# Nanobody variants against a bacterial AtuA-like ferredoxin-fold protein

The target was a bacterial AtuA-like ferredoxin-fold domain-containing protein: MKLKDVAHGRTGDKGDISNISVIAYRDEDYPMLKEKVTAEKVKEYFSEICKGEVVRYEIDSICAMNFVLDKTLGGGVTRSLAHDKHGKALVMALMEMEI

The starting binder was a nanobody: QVQLQESGGGLVQAGGSLRLSCAASGRIDRYDAIGWYRQAPGKEREFVATIARNGKTYYADSVKGRFTISRDNAKNTVYLQMNSLKPEDTAVYYCAAIQFTRRGRRLYEIILDMYWGQGTQVTVSS

Folding the sequences together gives this model.
């Protein structure tokens, strides 16, 4: 089962932080997504291009999780993802992940 | 709107400790995370630590093992315990409340809002 079958992904931004959001299509799938789509799993999936940390924020009120990739929230890679088409490719790749 | 006030900064010798406080004007458990950021002269503001609503904590590599973020929901306050301070920790430290919101009618677009305090100076002398 691919992540895109049960969730959609967006680059979210406002203020100083940009990130990849994973939003469940259906509320009943969200607990399974929290269990399977961990910060550790996402870091492993992107290990060739993300050498920093992956931080997951759980946003239970909207059945979503937010992933900040690389070593700073307000620095380099996160801001590059908001500005760079490379960040859009990362979201598309994440959606193809097997869960 | 939440107002955040940092305190506890000051001058300290290398190897020393400081504890920063971030007092919020309202309930901090309504935000998705509370974080500490810092800005040294001539540099961009950088991530230090966050504590998520569920209590999970995250740290920049440069401070792991030396800094501890914690919170007291009853006092609407978040703390940063800074141990083994180094001159490179010298910066203005900012508290931020982080909130994710959904925007759009047909598209699930998440917006990240940050609400900043005014900052507190930490100076570490050798």
């Amino acid at each position: 089962m691919k992540l895109k079958d049960v969730a959609h992904g967006r680059t979210g931004d406002k203020g100083d932080i940009s990130n990849i959001s994973v939003i469940a299509y259906r509320d009943e799938d969200y607990p399974m997504l929290k269990e399977k789509v961990t910060a550790e799993k996402v870091k492993e999936y992107f290990s060739e291009i993300c050498k920093g940390e992956v931080v997951r924020y759980e946003i239970d009120s909207i059945c979503a999780m937010n992933f900040v990739l690389d070593k700073t929230l307000g620095g380099g890679v996160t801001r590059s993802l908001a500005h760079d088409k490379h960040g859009k490719a990362l979201v598309m790749a994440l959606m193809e992940m097997e869960i | 709107q939440v107002q955040l006030q940092e305190s506890g900064g000051g001058l300290v010798q290398a190897g020393g400790s400081l504890r920063l406080s971030c007092a919020a004007s309202g309930r901090i458990d309504r935000y998705d995370a509370i974080g500490w950021y810092r800005q040294a002269p001539g540099k961009e503001r950088e991530f230090v630590a966050t504590i998520a609503r569920n209590g999970k904590t995250y740290y920049a590599d440069s401070v792991k093992g030396r800094f501890t973020i914690s919170r007291d929901n009853a006092k609407n306050t978040v703390y940063l315990q800074m141990n083994s301070l180094k001159p490179e920790d010298t910066a203005v430290y900012y508290c931020a409340a982080i909130q994710f919101t959904r925007r759009g009618r047909r598209l699930y677009e998440i917006i990240l809002d940050m609400y900043w305090g005014q900052g507190t100076q930490v100076t570490v002398s050798s």

The site lay mainly on the target's β-strands, where hydrophobic and aromatic residues (I17, I23, V55, Y57) sat among charged ones (R10, K14, E53). The nanobody met it through CDR3, parts of CDR1 and CDR2, and its framework. Numbering is sequential along each chain, and residues below belong to the binder unless assigned to the target.

All structures and binding changes were computed from modelled interfaces rather than measured. Each trial mutated the best design so far, called the template, and was compared with it.

## CDR3 and the surroundings of target Y57

Trial 1 combined I to S at position 110, I to G at 111 and M to I at 114, and was predicted to bind far worse. I110 had rested against target S21, I23 and I62, and M114 against target I17, while I111 had no stable partner. The variant could not be placed reliably. Lost hydrophobic bulk at 110 was a plausible cause, though not an isolated one.

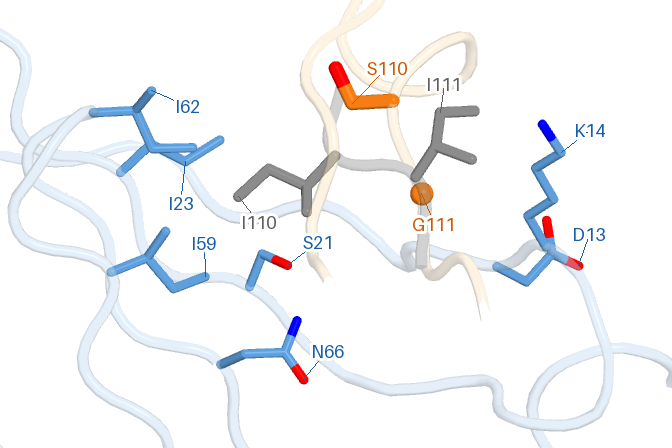
I to S at 110 and I to G at 111, overlaid on the template's pose near target S21, I23 and I62, with old side chains gray, new ones orange and target residues blue. Here and below, any dashes link polar atoms that lie close in one sampled model; the text follows the consensus of the predictions, so the two can differ.

In trial 2, A to F at position 33 was expected to hurt. This CDR1 alanine had lain against target Y57, and no dependable pose emerged with phenylalanine, suggesting too little room for a ring.

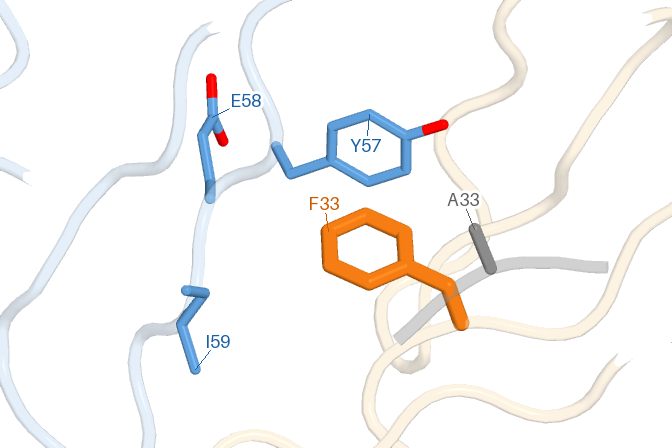
A to F at 33, beside target Y57, E58 and I59.

Trial 3 introduced Y to Q at position 58, E to D at 109 and I to L at 110. The set was predicted to be highly advantageous and became the template. Whereas E109 had lacked a steady contact, the shorter D109 formed a salt bridge with target R10. L110 kept target S21 and I62 but exchanged target I23 for N66. In CDR2, Q58 preserved the tyrosine's contact with target V55 and its hydrogen bond to the backbone of target R56. The new charge pair and reshaped hydrophobic contact may both have contributed.

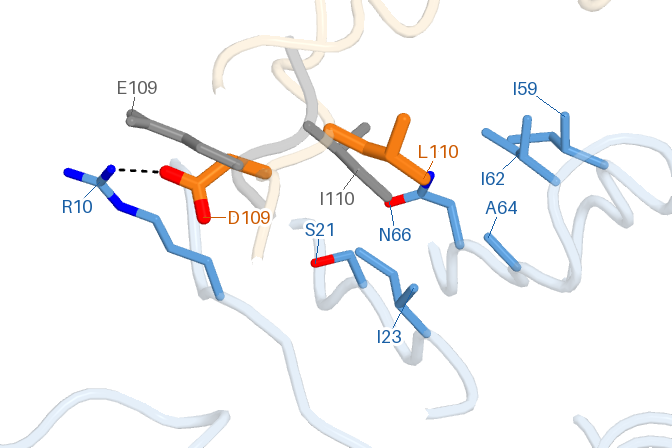
I to L at 110 and E to D at 109, with target R10, S21, I23, I62 and N66.

Trial 4, with D to N at position 32, Q to E at 58 and L to F at 112, was predicted to be severely damaging. In the template, D32 had grazed target I59, Q58 had met target V55 and R56, and L112 had touched target K14 and N19. The variant's placement was too uncertain to assign new contacts.

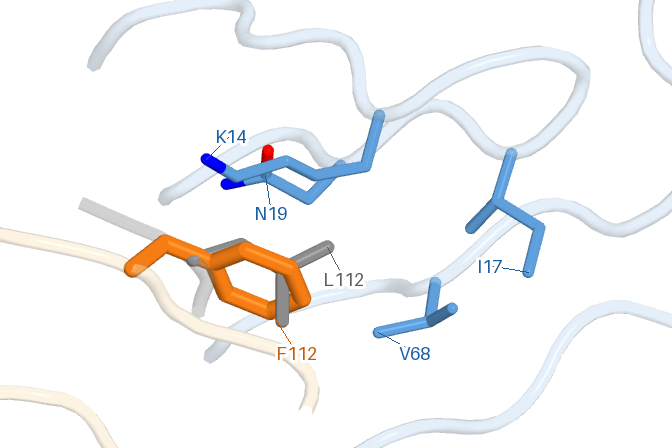
L to F at 112, overlaid on the template's pose near target K14, I17, N19 and V68.

Trial 5 made D to N at position 32, A to D at 52, Q to Y at 58 and L to F at 112. Predicted to bind better, it replaced the template. F112 spread across target G12, D13, K14, I17, N19 and V68, a broader surface than leucine had covered. Y58 lay against target V55 and Y57, while N32 and D52 only brushed the target. The added aromatic packing probably helped. Since the mutations at 32 and 112 also appeared in trial 4, suspicion there fell on E58, a charge beside hydrophobic target V55.

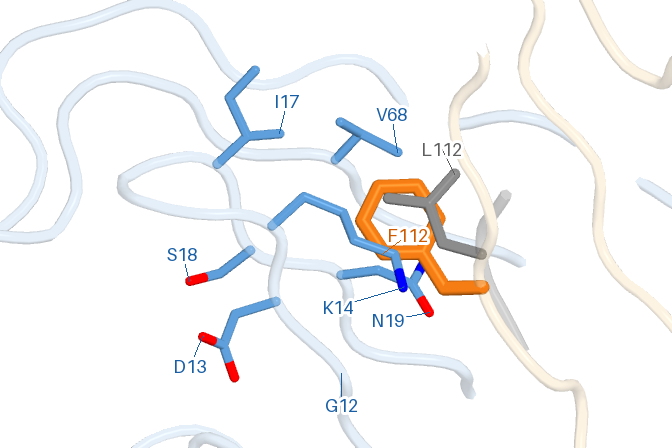
L to F at 112, among target G12, D13, K14, I17, N19 and V68.

A to Q at position 33, in trial 6, was predicted to be strongly deleterious. No credible complex was obtained once glutamine replaced the alanine against target Y57. As both an aromatic and a polar replacement had fared poorly, size was the likely constraint.

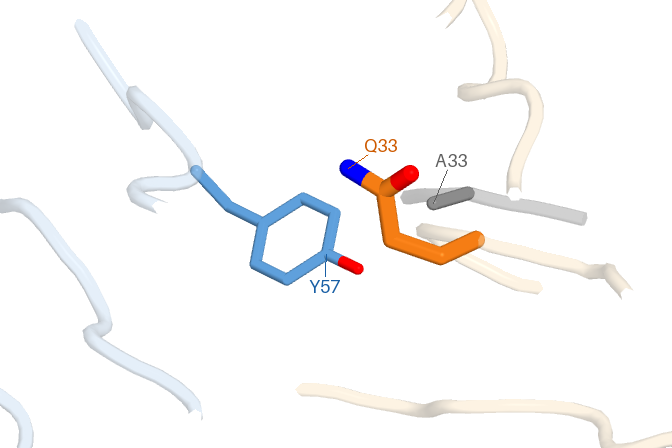
A to Q at 33, next to target Y57.

## CDR3 along target R10, I17 and I23

Trial 7 carried L to D at position 107, D to Y at 109 and M to E at 114, which together were expected to hurt greatly. D107 gave up the leucine's contact with target Y25. Y109 still leaned on target R10 but could not form the salt bridge, and E114 scarcely reached target K14 and I17, where methionine had packed. Each loss could have contributed.

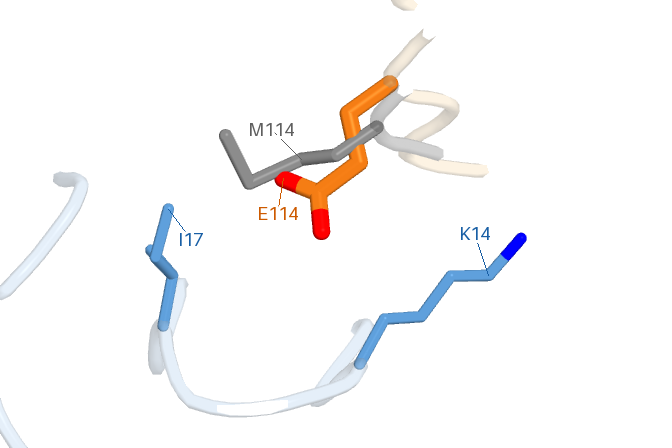
M to E at 114, with target K14 and I17.

With M to D at position 114 alone, the trial 8 variant was predicted to bind worse. Aspartate retained the contact with target I17, lost that with target K14 and brought a negative charge close to target D16. An uncharged, flexible side chain appeared to suit this spot better than an acid.

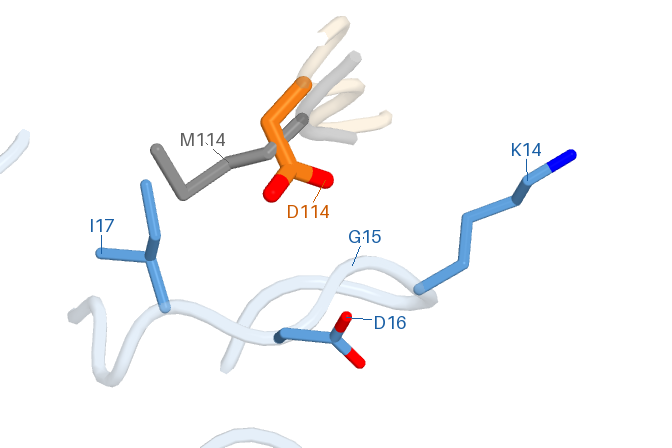
M to D at 114, near target K14, D16 and I17.

Trial 9 joined I to E at position 98, Y to T at 108 and L to F at 110, and was predicted to be very damaging. I98 had contacted target Y57, and both Y108 and L110 had covered target I23 and I62. With no trustworthy pose for the variant, a buried charge at 98, a missing ring at 108 and crowding at 110 all remained possible causes.

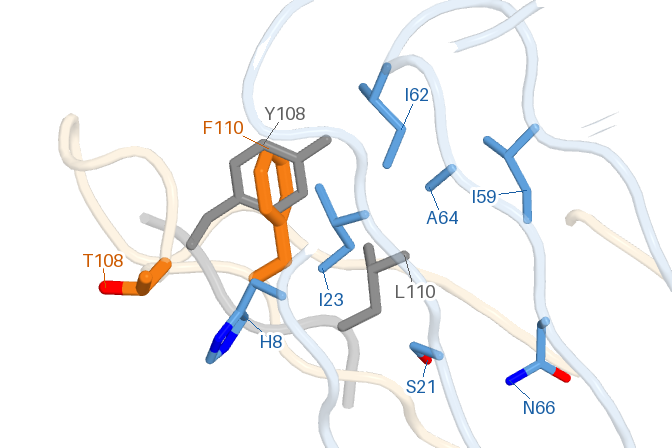
L to F at 110 and Y to T at 108, with target H8, S21, I23 and I62.

## Contacts across the three CDRs

In trial 10, T to K at position 50, Y to F at 58, Y to R at 108 and M to P at 114 were predicted to be highly deleterious. K50 lost the threonine's hydrogen bond to target Y57, bonding instead to the backbone of target R56. F58 kept target V55 but left target Y57. R108 barely reached target I23, which tyrosine had covered, and P114 made no lasting contact. New CDR1 contacts apparently could not offset the loosened CDR3.

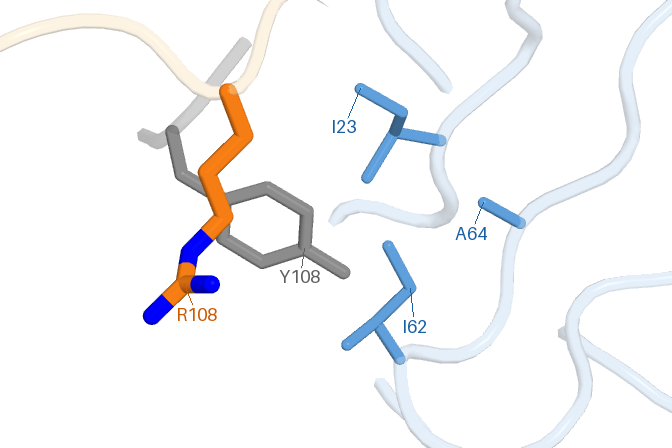
Y to R at 108, beside target I23, I62 and A64.

Trial 11 comprised D to S at position 29, Y to I at 31, L to P at 107 and F to M at 112. It was predicted to be neutral and was not carried forward. Positions 29 and 31 had no steady contacts before or after, and P107 met target H8 as well as Y25. M112 covered less than the ring had but retained target K14, N19 and V68, suggesting some latitude among large hydrophobic residues. A new salt bridge from R106 to target D27 may also have compensated.

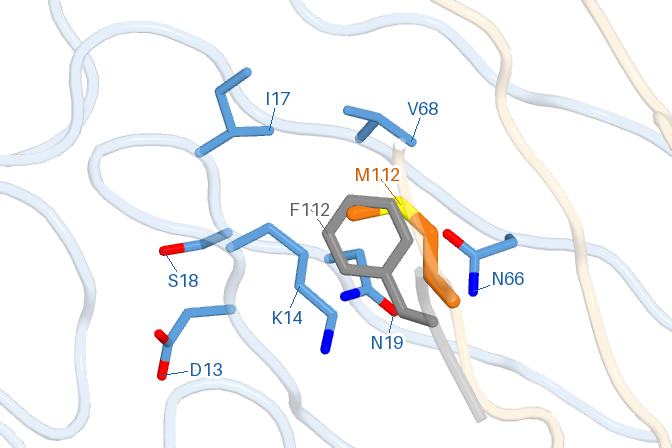
F to M at 112, with target K14, I17, N19 and V68.

R to S at position 30, K to I at 56, Y to L at 58 and R to L at 102 made up trial 12, which was predicted to bind much worse. L58 only skimmed target V55 and lost target Y57, while I56 lost the lysine's marginal contact with target E58. Position 30 remained unengaged. Closer packing of L102 on target I62 seemingly did not make up for the weakened CDR2 contacts.

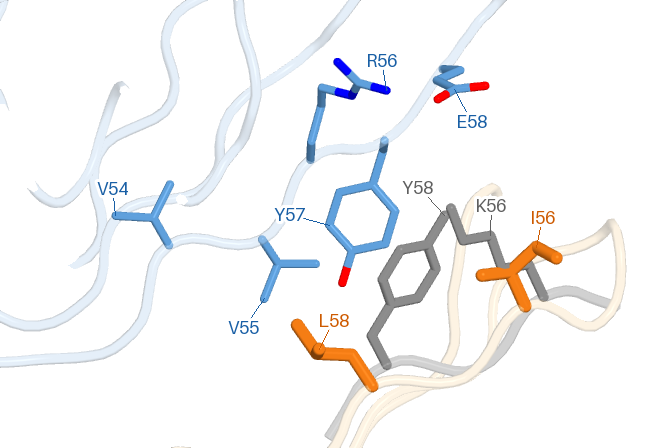
Y to L at 58 and K to I at 56, along target V55, R56, Y57 and E58.

Trial 13 brought Y to W at position 58, L to N at 110 and D to W at 113, and was expected to hurt substantially. It enlarged the ring beside target V55, made the side chain facing target I23 and I62 polar, and removed the salt bridge from D113 to target K14. No reliable pose resulted, as in trial 1, where position 110 had also become polar.

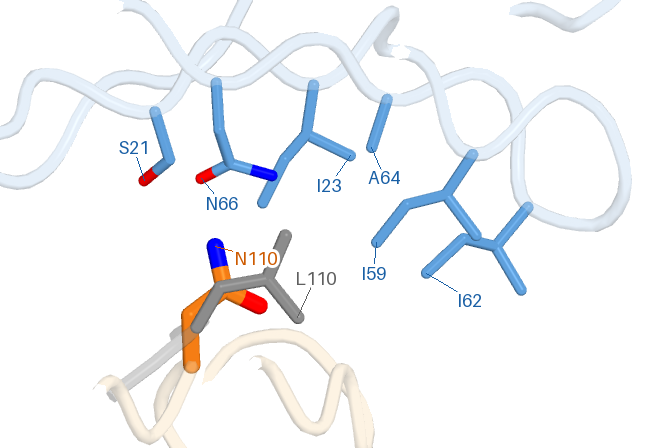
L to N at 110, overlaid on the template's pose near target S21, I23 and I62.

In trial 14, R to D at position 30, I to V at 34, Y to H at 58 and R to G at 105 were predicted to be tolerated without gain, so the template stood. H58 reproduced the tyrosine's packing on target V55 and Y57, consistent with a preference for a flat, polar ring. The other positions had no persistent contacts in either design.

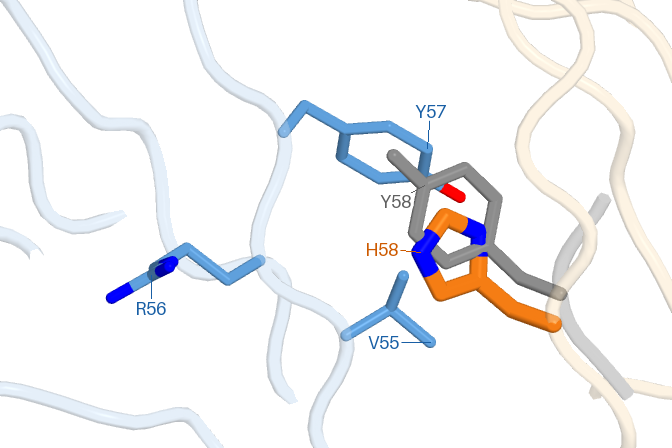
Y to H at 58, with target V55, R56 and Y57.

## The middle of CDR3

Trial 15 combined I to A at position 98, F to W at 100 and Y to W at 108, and was predicted to bind far worse. A98 no longer reached target Y57. W100 kept target Y57, I59 and N66 but lost target N19 and V68. W108 held only target I23, forfeiting hydrogen bonds to target H8 and I62. The larger rings thus appeared to fit less well, although their effect could not be separated from the truncation at 98.

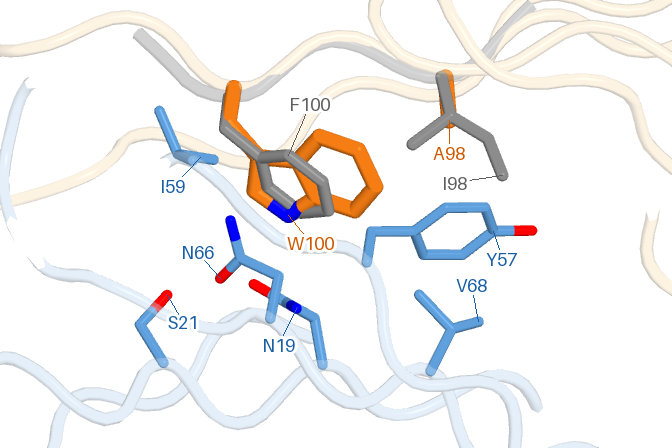
F to W at 100 and I to A at 98, with target N19, Y57, I59, N66 and V68.

R to G at position 105, alone in trial 16, was predicted to be beneficial and entered the template. Neither residue made a steady contact. Framework F47 gained one with target D70, but had also done so in poorer variants, so the contacts did not explain the result. In trial 14, the accompanying mutations may have masked the benefit.

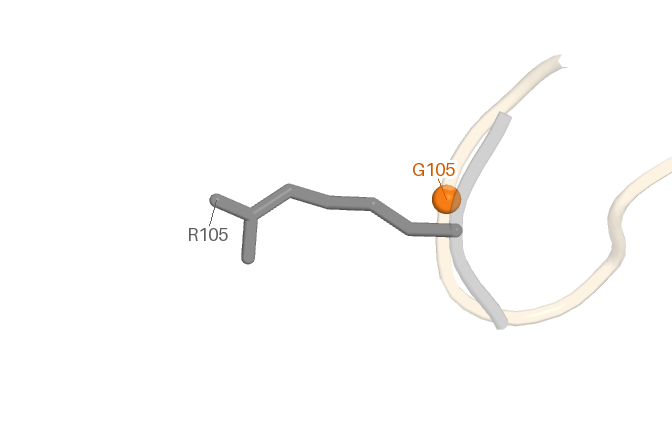
R to G at 105, with no target residue near enough to be drawn.

In trial 17, L to F at position 107 was predicted to be neutral, and leucine was retained. Leucine had packed against target H8 and Y25, whereas phenylalanine merely grazed target H8, implying that these contacts mattered little.

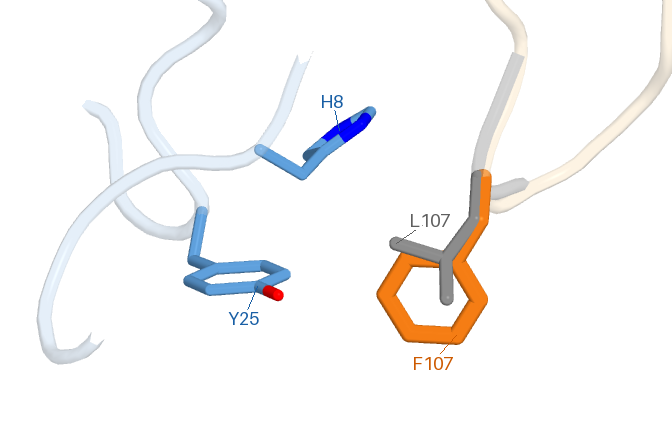
L to F at 107, near target H8 and Y25.

## What the target wants from a binder

The best design came from trial 16 and was predicted to bind far better than the start, with a confidently modelled interface. It differed from the start by N32, D52, G105, D109, L110 and F112.

Its sequence was: QVQLQESGGGLVQAGGSLRLSCAASGRIDRYNAIGWYRQAPGKEREFVATIDRNGKTYYADSVKGRFTISRDNAKNTVYLQMNSLKPEDTAVYYCAAIQFTRRGGRLYDLIFDMYWGQGTQVTVSS

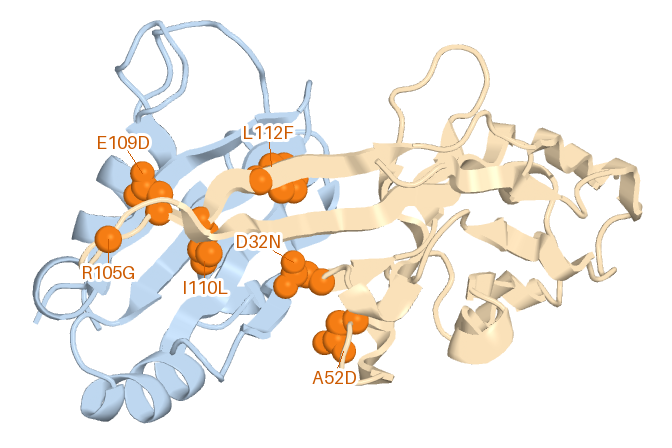
The final complex, with the target pale blue, the binder pale orange and side chains that differ from the start as orange spheres.

The predictions favored a largely hydrophobic CDR3 laid across the strands: I98 and F100 at target Y57, Y108 and L110 over target I23 and I62, and F112 and M114 beside target K14 and I17. Methionine appeared acceptable at 112. Acids suited positions where they formed salt bridges, D109 with target R10 and D113 with target K14. Around target Y57, the preferred arrangement was a small A33, a hydrogen-bonding T50 and tyrosine or perhaps histidine at 58. Glycine was favored over arginine at 105, for unclear reasons.

The clearest things to avoid, on the evidence of single mutations, were bulk at 33 and aspartate at 114. Less directly, the combined mutations argued against polar or oversized residues at 110, glutamate or leucine at 58, loss of the CDR3 salt bridges, and replacement of I98, F100 or Y108.